# Mutating a minibinder against an ArsR family transcriptional regulator

Target sequence: MTEQERIHCELTAHMFKAMAHPLRVFLLTRLATRPWCVCELAAEAEVEKSVASKHLSLLKEAGLVDAMRIGTQIRYSLTVPCILDLASCAERCVLTNRKKSLGIDPGRDEPHDADDGSGVPVTGRPL

Starting binder, 64 residues: SSEEFARLMRQLLRLMERYFRTGMSREEMLEEAERIAEGYPDPRLQAFAVMFAAAFLAAVAESQ

Predicted structure:
Amino acid sequence: MTEQERIHCELTAHMFKAMAHPLRVFLLTRLATRPWCVCELAAEAEVEKSVASKHLSLLKEAGLVDAMRIGTQIRYSLTVPCILDLASCAERCVLTNRKKSLGIDPGRDEPHDADDGSGVPVTGRPL
Amino acid sequence: SSEEFARLMRQLLRLMERYFRTGMSREEMLEEAERIAEGYPDPRLQAFAVMFAAAFLAAVAESQ
Repeated sequence: MTEQERIHCELTAHMFKAMAHPLRVFLLTRLATRPWCVCELAAEAEVEKSVASKHLSLLKEAGLVDAMRIGTQIRYSLTVPCILDLASCAERCVLTNRKKSLGIDPGRDEPHDADDGSGVPVTGRPL
Repeated sequence: SSEEFARLMRQLLRLMERYFRTGMSREEMLEEAERIAEGYPDPRLQAFAVMFAAAFLAAVAESQ
């Protein structure tokens, strides 16, 4: 596993850990439809604004959402590039986290089969 | 396509919310992820949907 692959896998695992909470999943389902301000999300979730803000901050720290000031309000939105990258990294990161969580010693997560299938690396050469 | 991926992500997030809200079993959640996956002809999106659900369930178990 390259250093770049390791960093992506760690970031992906951190994202899933941030999603493993019912309020944070609820907030994410709303943000997947449109941007929302903090007060709207708090009202929708039936929690205090400070509670919603705390969980939104945790999602922001995990790279799942961004905050933008619009007038006097702070509006949150889902981070599109991060979501698009999940497909390319998630397979390796999920397998690595599962092995670690199960106490398995995986020997560094080496599913190299994709590189050998065509005789050309799946990442390709630099263009 | 990115539109298909965004649609898939919305479906998976709603499934995760339903898991917490309804007390759906882990097996029921994985079965539903497979049904969602069947709606996508791209096999990479199908594999992603199932692995996403499995990774989420593993993260929930670890946090408890």

The site is mostly helical and nonpolar. Binder helix 1 lies against target residues including V25, L28, T29 and I83, while helix 3 covers target F16, M19, L86 and A87. The target also presents charged R30 and E91.

All structures and binding outcomes here are computational estimates, with no measurement behind them. Each candidate is compared with its parent, the best design so far.

## M51H

What does histidine do at binder position 51?

Prediction: M51H is predicted to weaken binding. Methionine on helix 3 touches target E91; histidine keeps that contact and adds target V94 as the binder shifts. These contacts do not explain the loss, and the parent stays.

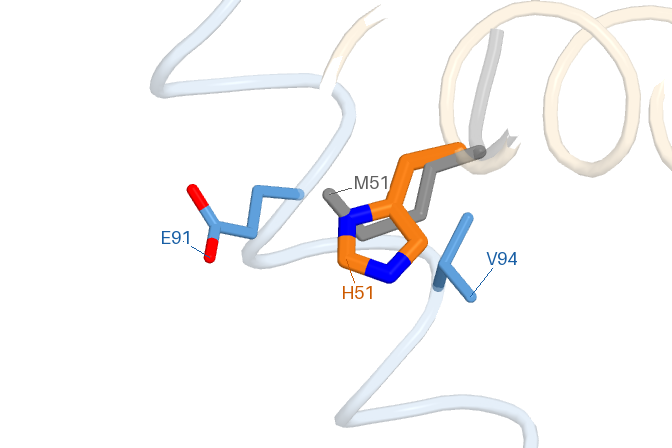
M51H beside target E91 and V94, with the old side chain gray, the new one orange and target residues blue. Dashes in these pictures mark polar contacts in a single prediction; only those that persist from model to model count as bonds in the text.

## M16N and E17L

Can these helix 1 neighbors trade polar and nonpolar character?

Prediction: The candidate is predicted to bind far worse. In the parent, M16 touches target M19 and V25, while E17 meets target T29 and forms a salt bridge with target R30. The mutant has no reliable placement, and neither mutation can be blamed alone.

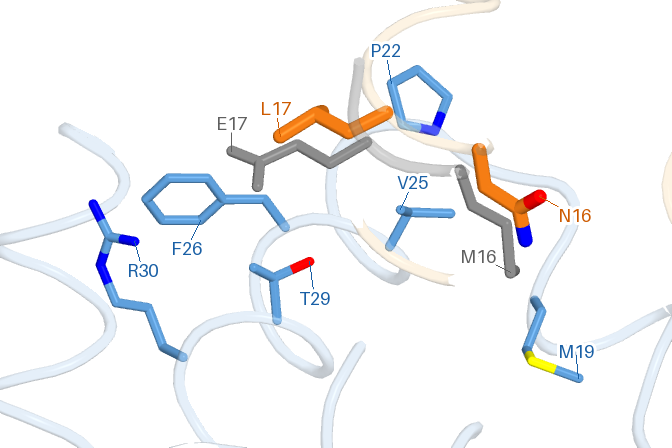
M16N and E17L near target M19, V25, T29 and R30.

## F52W and V60A

What if one helix 3 side chain grows and another shrinks?

Prediction: Together they are predicted to destabilize the complex greatly, leaving its geometry uncertain. The parent's F52 rests on target F16 and M19, and its V60 on target A20. Tryptophan may crowd the interface, or alanine may leave a gap.

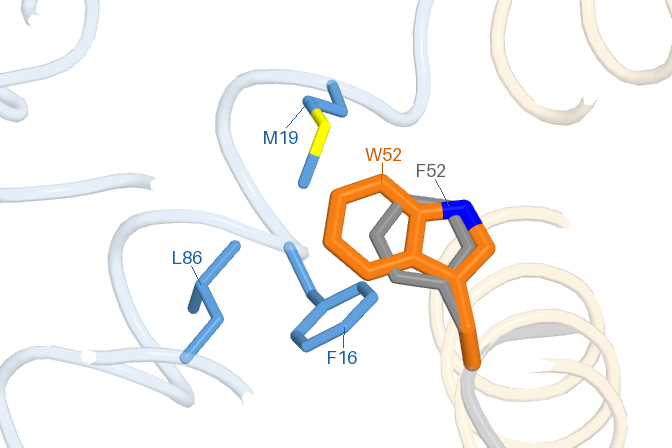
F52W overlaid on the parent's pose, with target F16, M19 and L86.

## F52M

Can methionine stand in for the ring at position 52?

Prediction: F52M is predicted to diminish binding sharply. No convincing complex emerges. Methionine is also nonpolar, so target F16 and M19 probably favor the flat, rigid shape of phenylalanine.

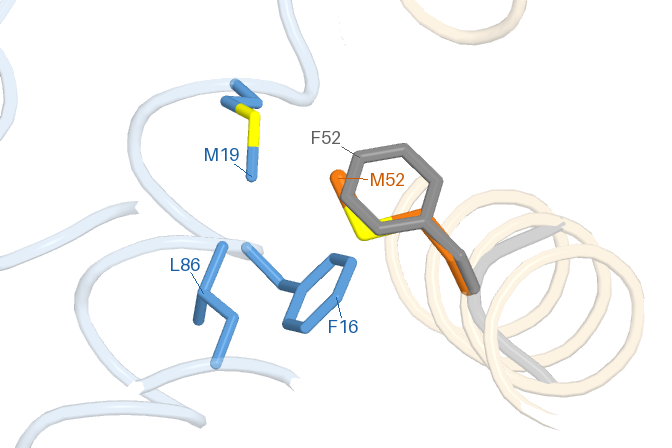
F52M on the parent's pose, beside target F16, M19 and L86.

## E17M

How does the binder fare with methionine at position 17?

Prediction: It is predicted to bind much worse, with no dependable pose. The mutation removes the acid that touches target T29 and pairs with target R30, suggesting that this polar patch suits an acidic partner.

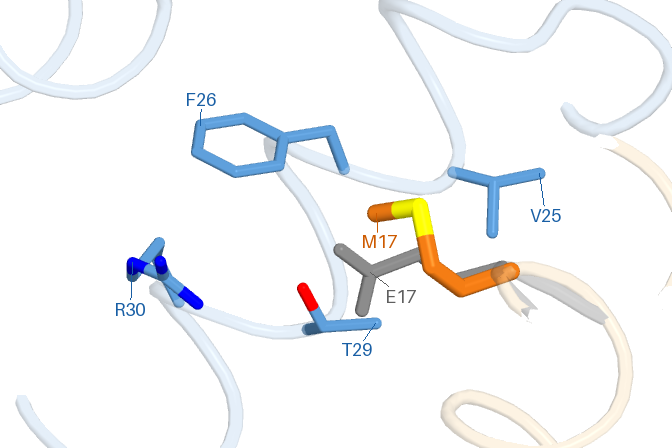
E17M near target V25, F26, T29 and R30.

## M16L

What follows when leucine replaces binder M16?

Prediction: M16L is predicted to strengthen binding, and this candidate becomes the parent. Leucine keeps methionine's contact with target V25 but loses target M19, which binder F56 picks up as the pose shifts. The shorter, branched side chain may let both helices settle more favorably.

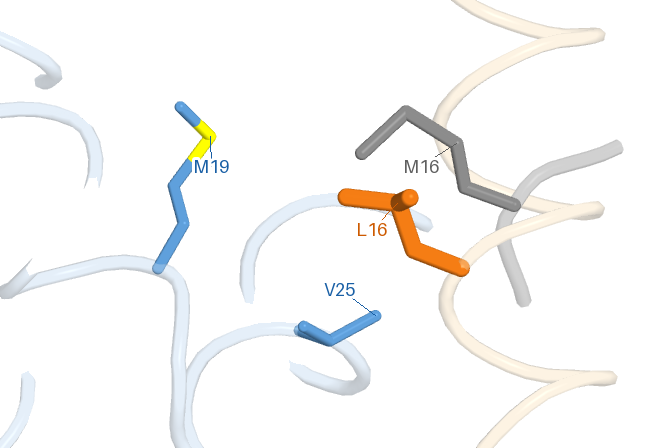
M16L beside target M19 and V25.

## F5M and M51A

What comes of trimming a side chain on each contacting helix?

Prediction: The pair is predicted to boost binding and is carried forward. In the parent, F5 touches target I83, L84 and A87, and binder M51 now touches target A90 and V94. The binder moves, and neither replacement holds a steady contact, so the gain is unexplained.

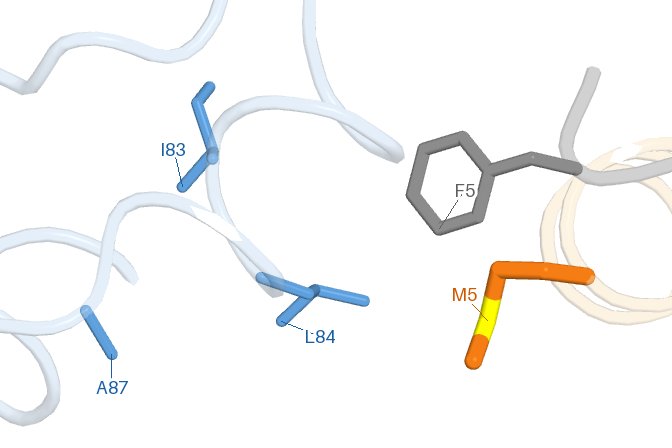
F5M beside target I83, L84 and A87.

## L13V

Does valine suit position 13 on helix 1?

Prediction: L13V is predicted to weaken binding severely, and the binder cannot be placed reliably. Leucine lies against target L28 and T29. Valine may be too short to reach them, and it is also less favorable in a helix.

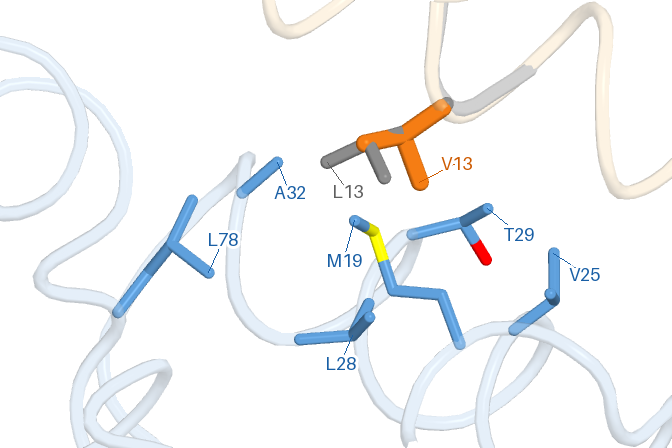
L13V on the parent's pose, with target residues including L28 and T29.

## L13N

How about asparagine at the same position?

Prediction: This candidate is also predicted to bind far worse, again without a clear pose. Asparagine is close to leucine in size but would bring a polar amide to target L28. The two results suggest that both reach and nonpolar character matter.

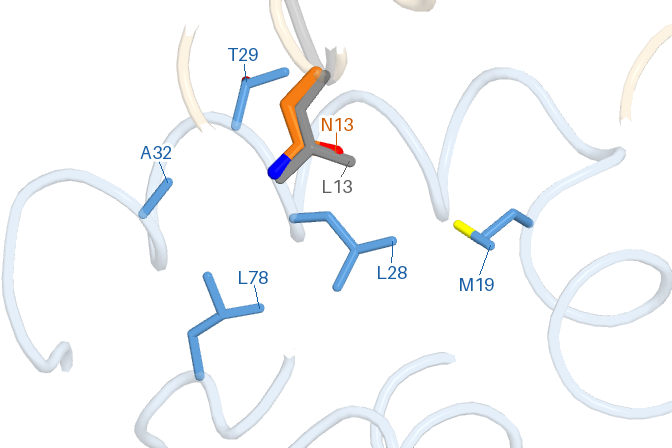
L13N on the parent's pose, near target L28, T29 and A32.

## L16N and A55I

What happens with an amide at position 16 and more bulk at 55?

Prediction: The mutations are predicted to destabilize the complex greatly, and no trustworthy arrangement remains. Binder L16 normally meets target V25, and binder A55 meets target F16. A buried amide or a crowded isoleucine could each be responsible.

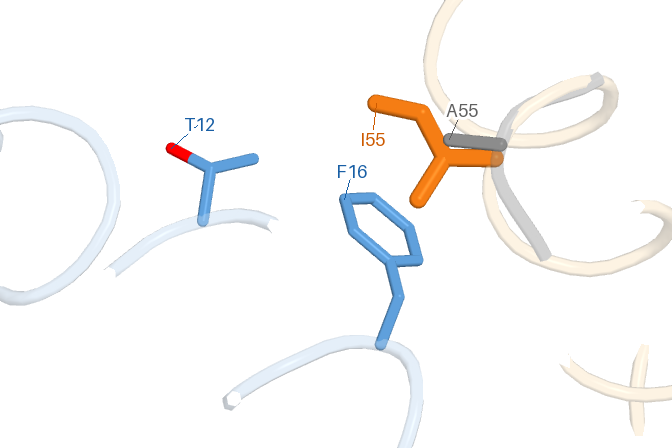
A55I on the parent's pose, beside target T12 and F16.

## R44L and A55V

How does helix 3 respond to becoming more hydrophobic?

Prediction: The pair is predicted to diminish binding substantially. Binder R44 has no steady contact, and leucine only grazes target E91. Valine, like alanine, touches target F16, but binder F56 loses target M19. Extra bulk at 55 may disturb its neighbor, though that effect is not isolated.

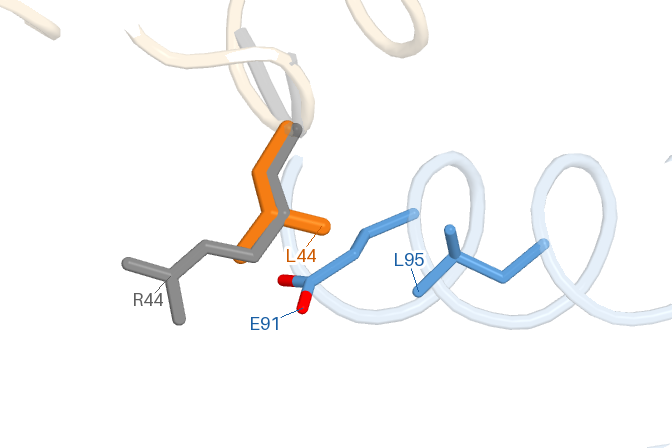
R44L near target E91 and L95, with the parent laid onto the new pose.

## F20I and F52V

Can branched side chains replace these two binder rings?

Prediction: The candidate is predicted to bind much worse and finds no definite seat. Binder F20 spans target A20, H21, P22 and V25, where a loop meets a helix, while binder F52 covers target F16 and M19. Smaller residues probably cover these surfaces poorly.

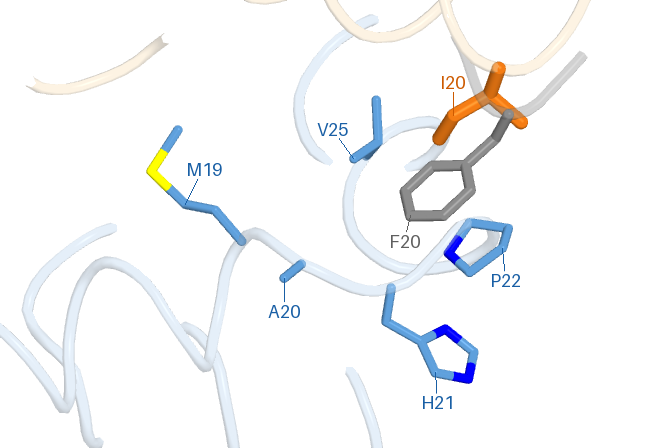
F20I beside target A20, H21, P22 and V25.

## F52V and A59V

What does valine do at both 52 and 59?

Prediction: These mutations are predicted to weaken binding greatly, leaving the pose unresolved. Both original residues touch target F16. Bulk added two helical turns away is unlikely to fill the space that the binder's ring vacates.

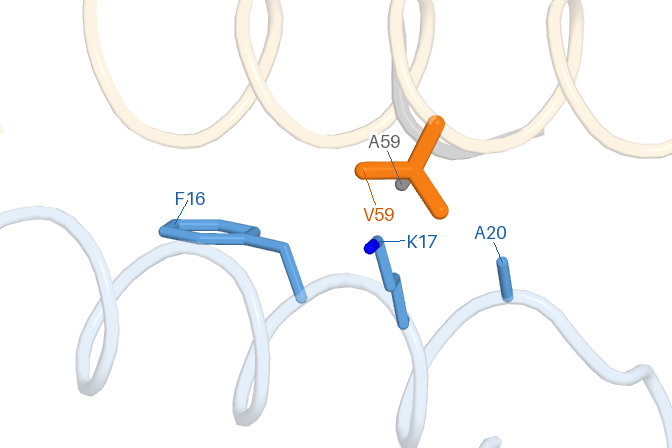
A59V on the parent's pose, with target F16, K17 and A20.

## F56Y

What is the effect of adding a hydroxyl to binder F56?

Prediction: F56Y is predicted to destabilize the complex severely, and no reliable pose results. Phenylalanine sits against target F16 and M19, where tyrosine's hydroxyl may lack room or a hydrogen-bond partner.

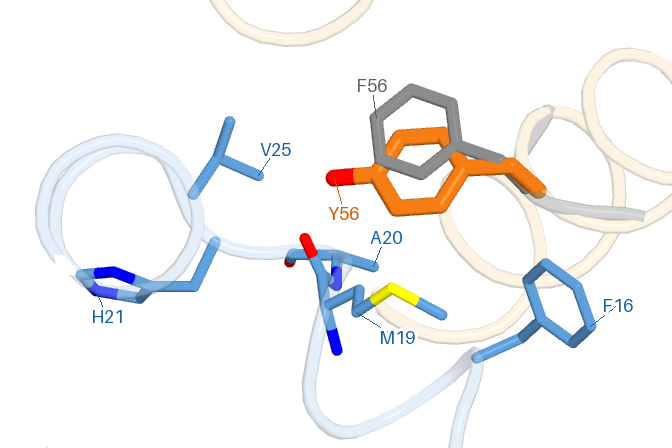
F56Y on the parent's pose, near target F16, M19 and A20.

## R10S and F20V

What if two large helix 1 residues are shortened?

Prediction: The binder is predicted to bind far worse, with its placement uncertain. Its R10 normally touches target A32, and its F20 covers the surface around target P22. Losing the ring is a plausible cause, but serine may contribute.

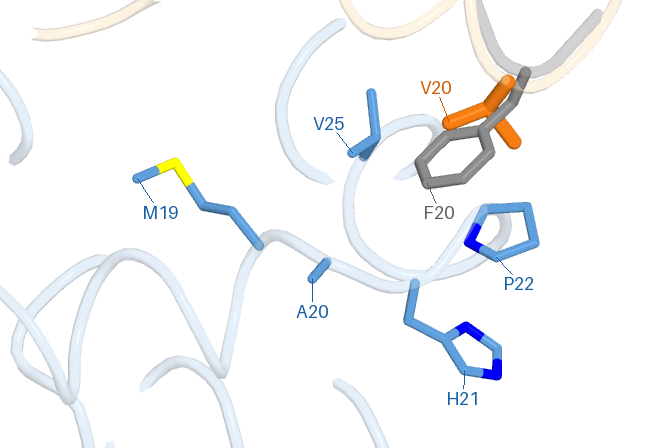
F20V on the parent's pose, with target A20, H21, P22 and V25.

## R14H and F56Y

Does histidine at 14 change how tyrosine at 56 fares?

Prediction: This pair too is predicted to diminish binding sharply, without a credible pose. Binder R14 lies near target R30, so histidine could ease repulsion. Any such relief fails to offset F56Y, which is costly alone.

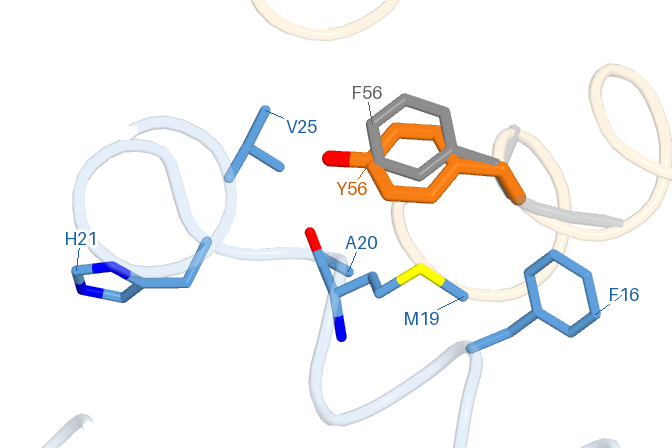
F56Y overlaid on the parent's pose, with target F16, M19 and V25.

## M9F and E17D

What do a new ring and a shorter acid do on helix 1?

Prediction: They are predicted to stabilize the complex, and both are kept. Binder M9 has no steady contact in the parent, whereas phenylalanine reaches target L78, I83 and L86. Aspartate retains the negative charge and the contact with target T29 but loses the salt bridge to target R30. New nonpolar packing may outweigh that loss, although neither mutation is tested alone.

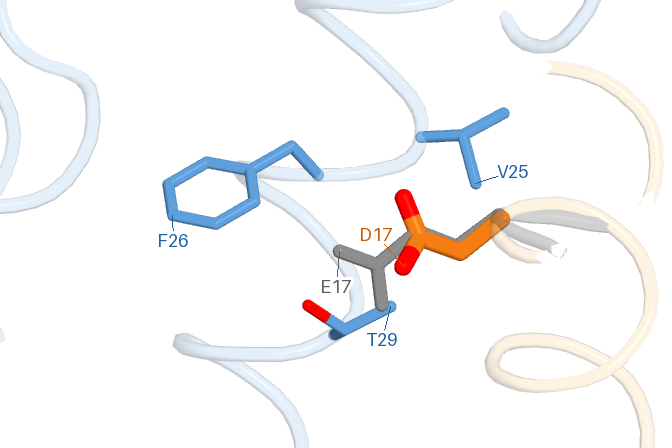
E17D near target V25, F26 and T29, with the parent laid onto the new pose.

## L16Y and F48L

Can the binder gain a ring at 16 and give one up at 48?

Prediction: The candidate is predicted to bind much worse and lacks a dependable pose. Tyrosine may crowd the spot where binder L16 meets target V25, or leucine may fail to match binder F48's coverage of target L86, A87 and A90.

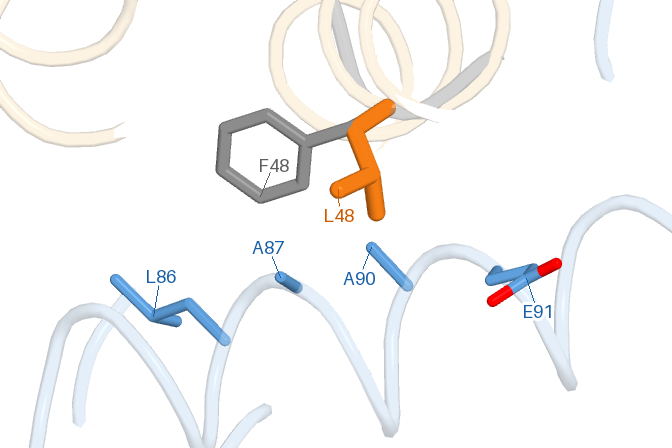
F48L on the parent's pose, beside target L86, A87 and A90.

## F5M, M9F, M16L, E17D and M51A together

The best design carries these mutations. It is predicted to bind far better than the starting binder, and its interface is modelled with confidence.

Final sequence: SSEEMARLFRQLLRLLDRYFRTGMSREEMLEEAERIAEGYPDPRLQAFAVAFAAAFLAAVAESQ

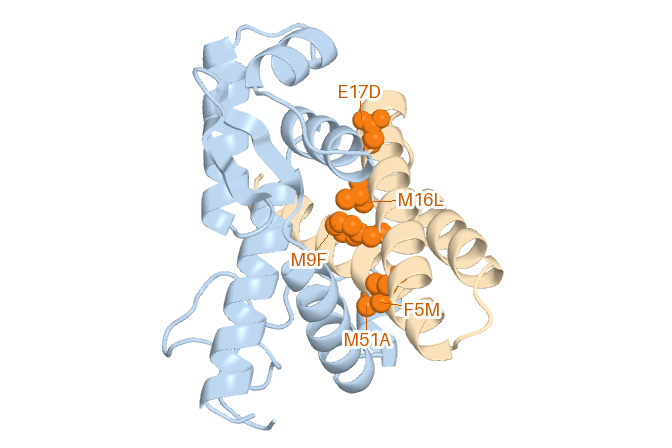
The final complex, with the target pale blue, the binder pale orange and side chains that differ from the start as orange spheres.

In this model, binder M5 touches target I83 and A87, binder A51 touches target A90 and V94, and binder R44 forms a salt bridge with target E91.

The predictions favor a broad nonpolar face rich in phenylalanine. Binder F52 and F56, against target F16 and M19, have the clearest support. Paired mutations also point to binder F20 over target P22, binder F48 on target L86 and A87, and binder F9 by target L78 and I83.

Between the rings, the predictions favor leucine at binder positions 13 and 16, facing target L28 and V25, and an acid at 17, even without a salt bridge. Alanine appears to suit binder positions 51, 55 and 59, though that evidence comes from pairs. The changes to avoid in the binder are shortening 13 or making it polar, removing the ring at 52, adding a hydroxyl at 56, making 17 nonpolar and, more tentatively, adding bulk against target F16.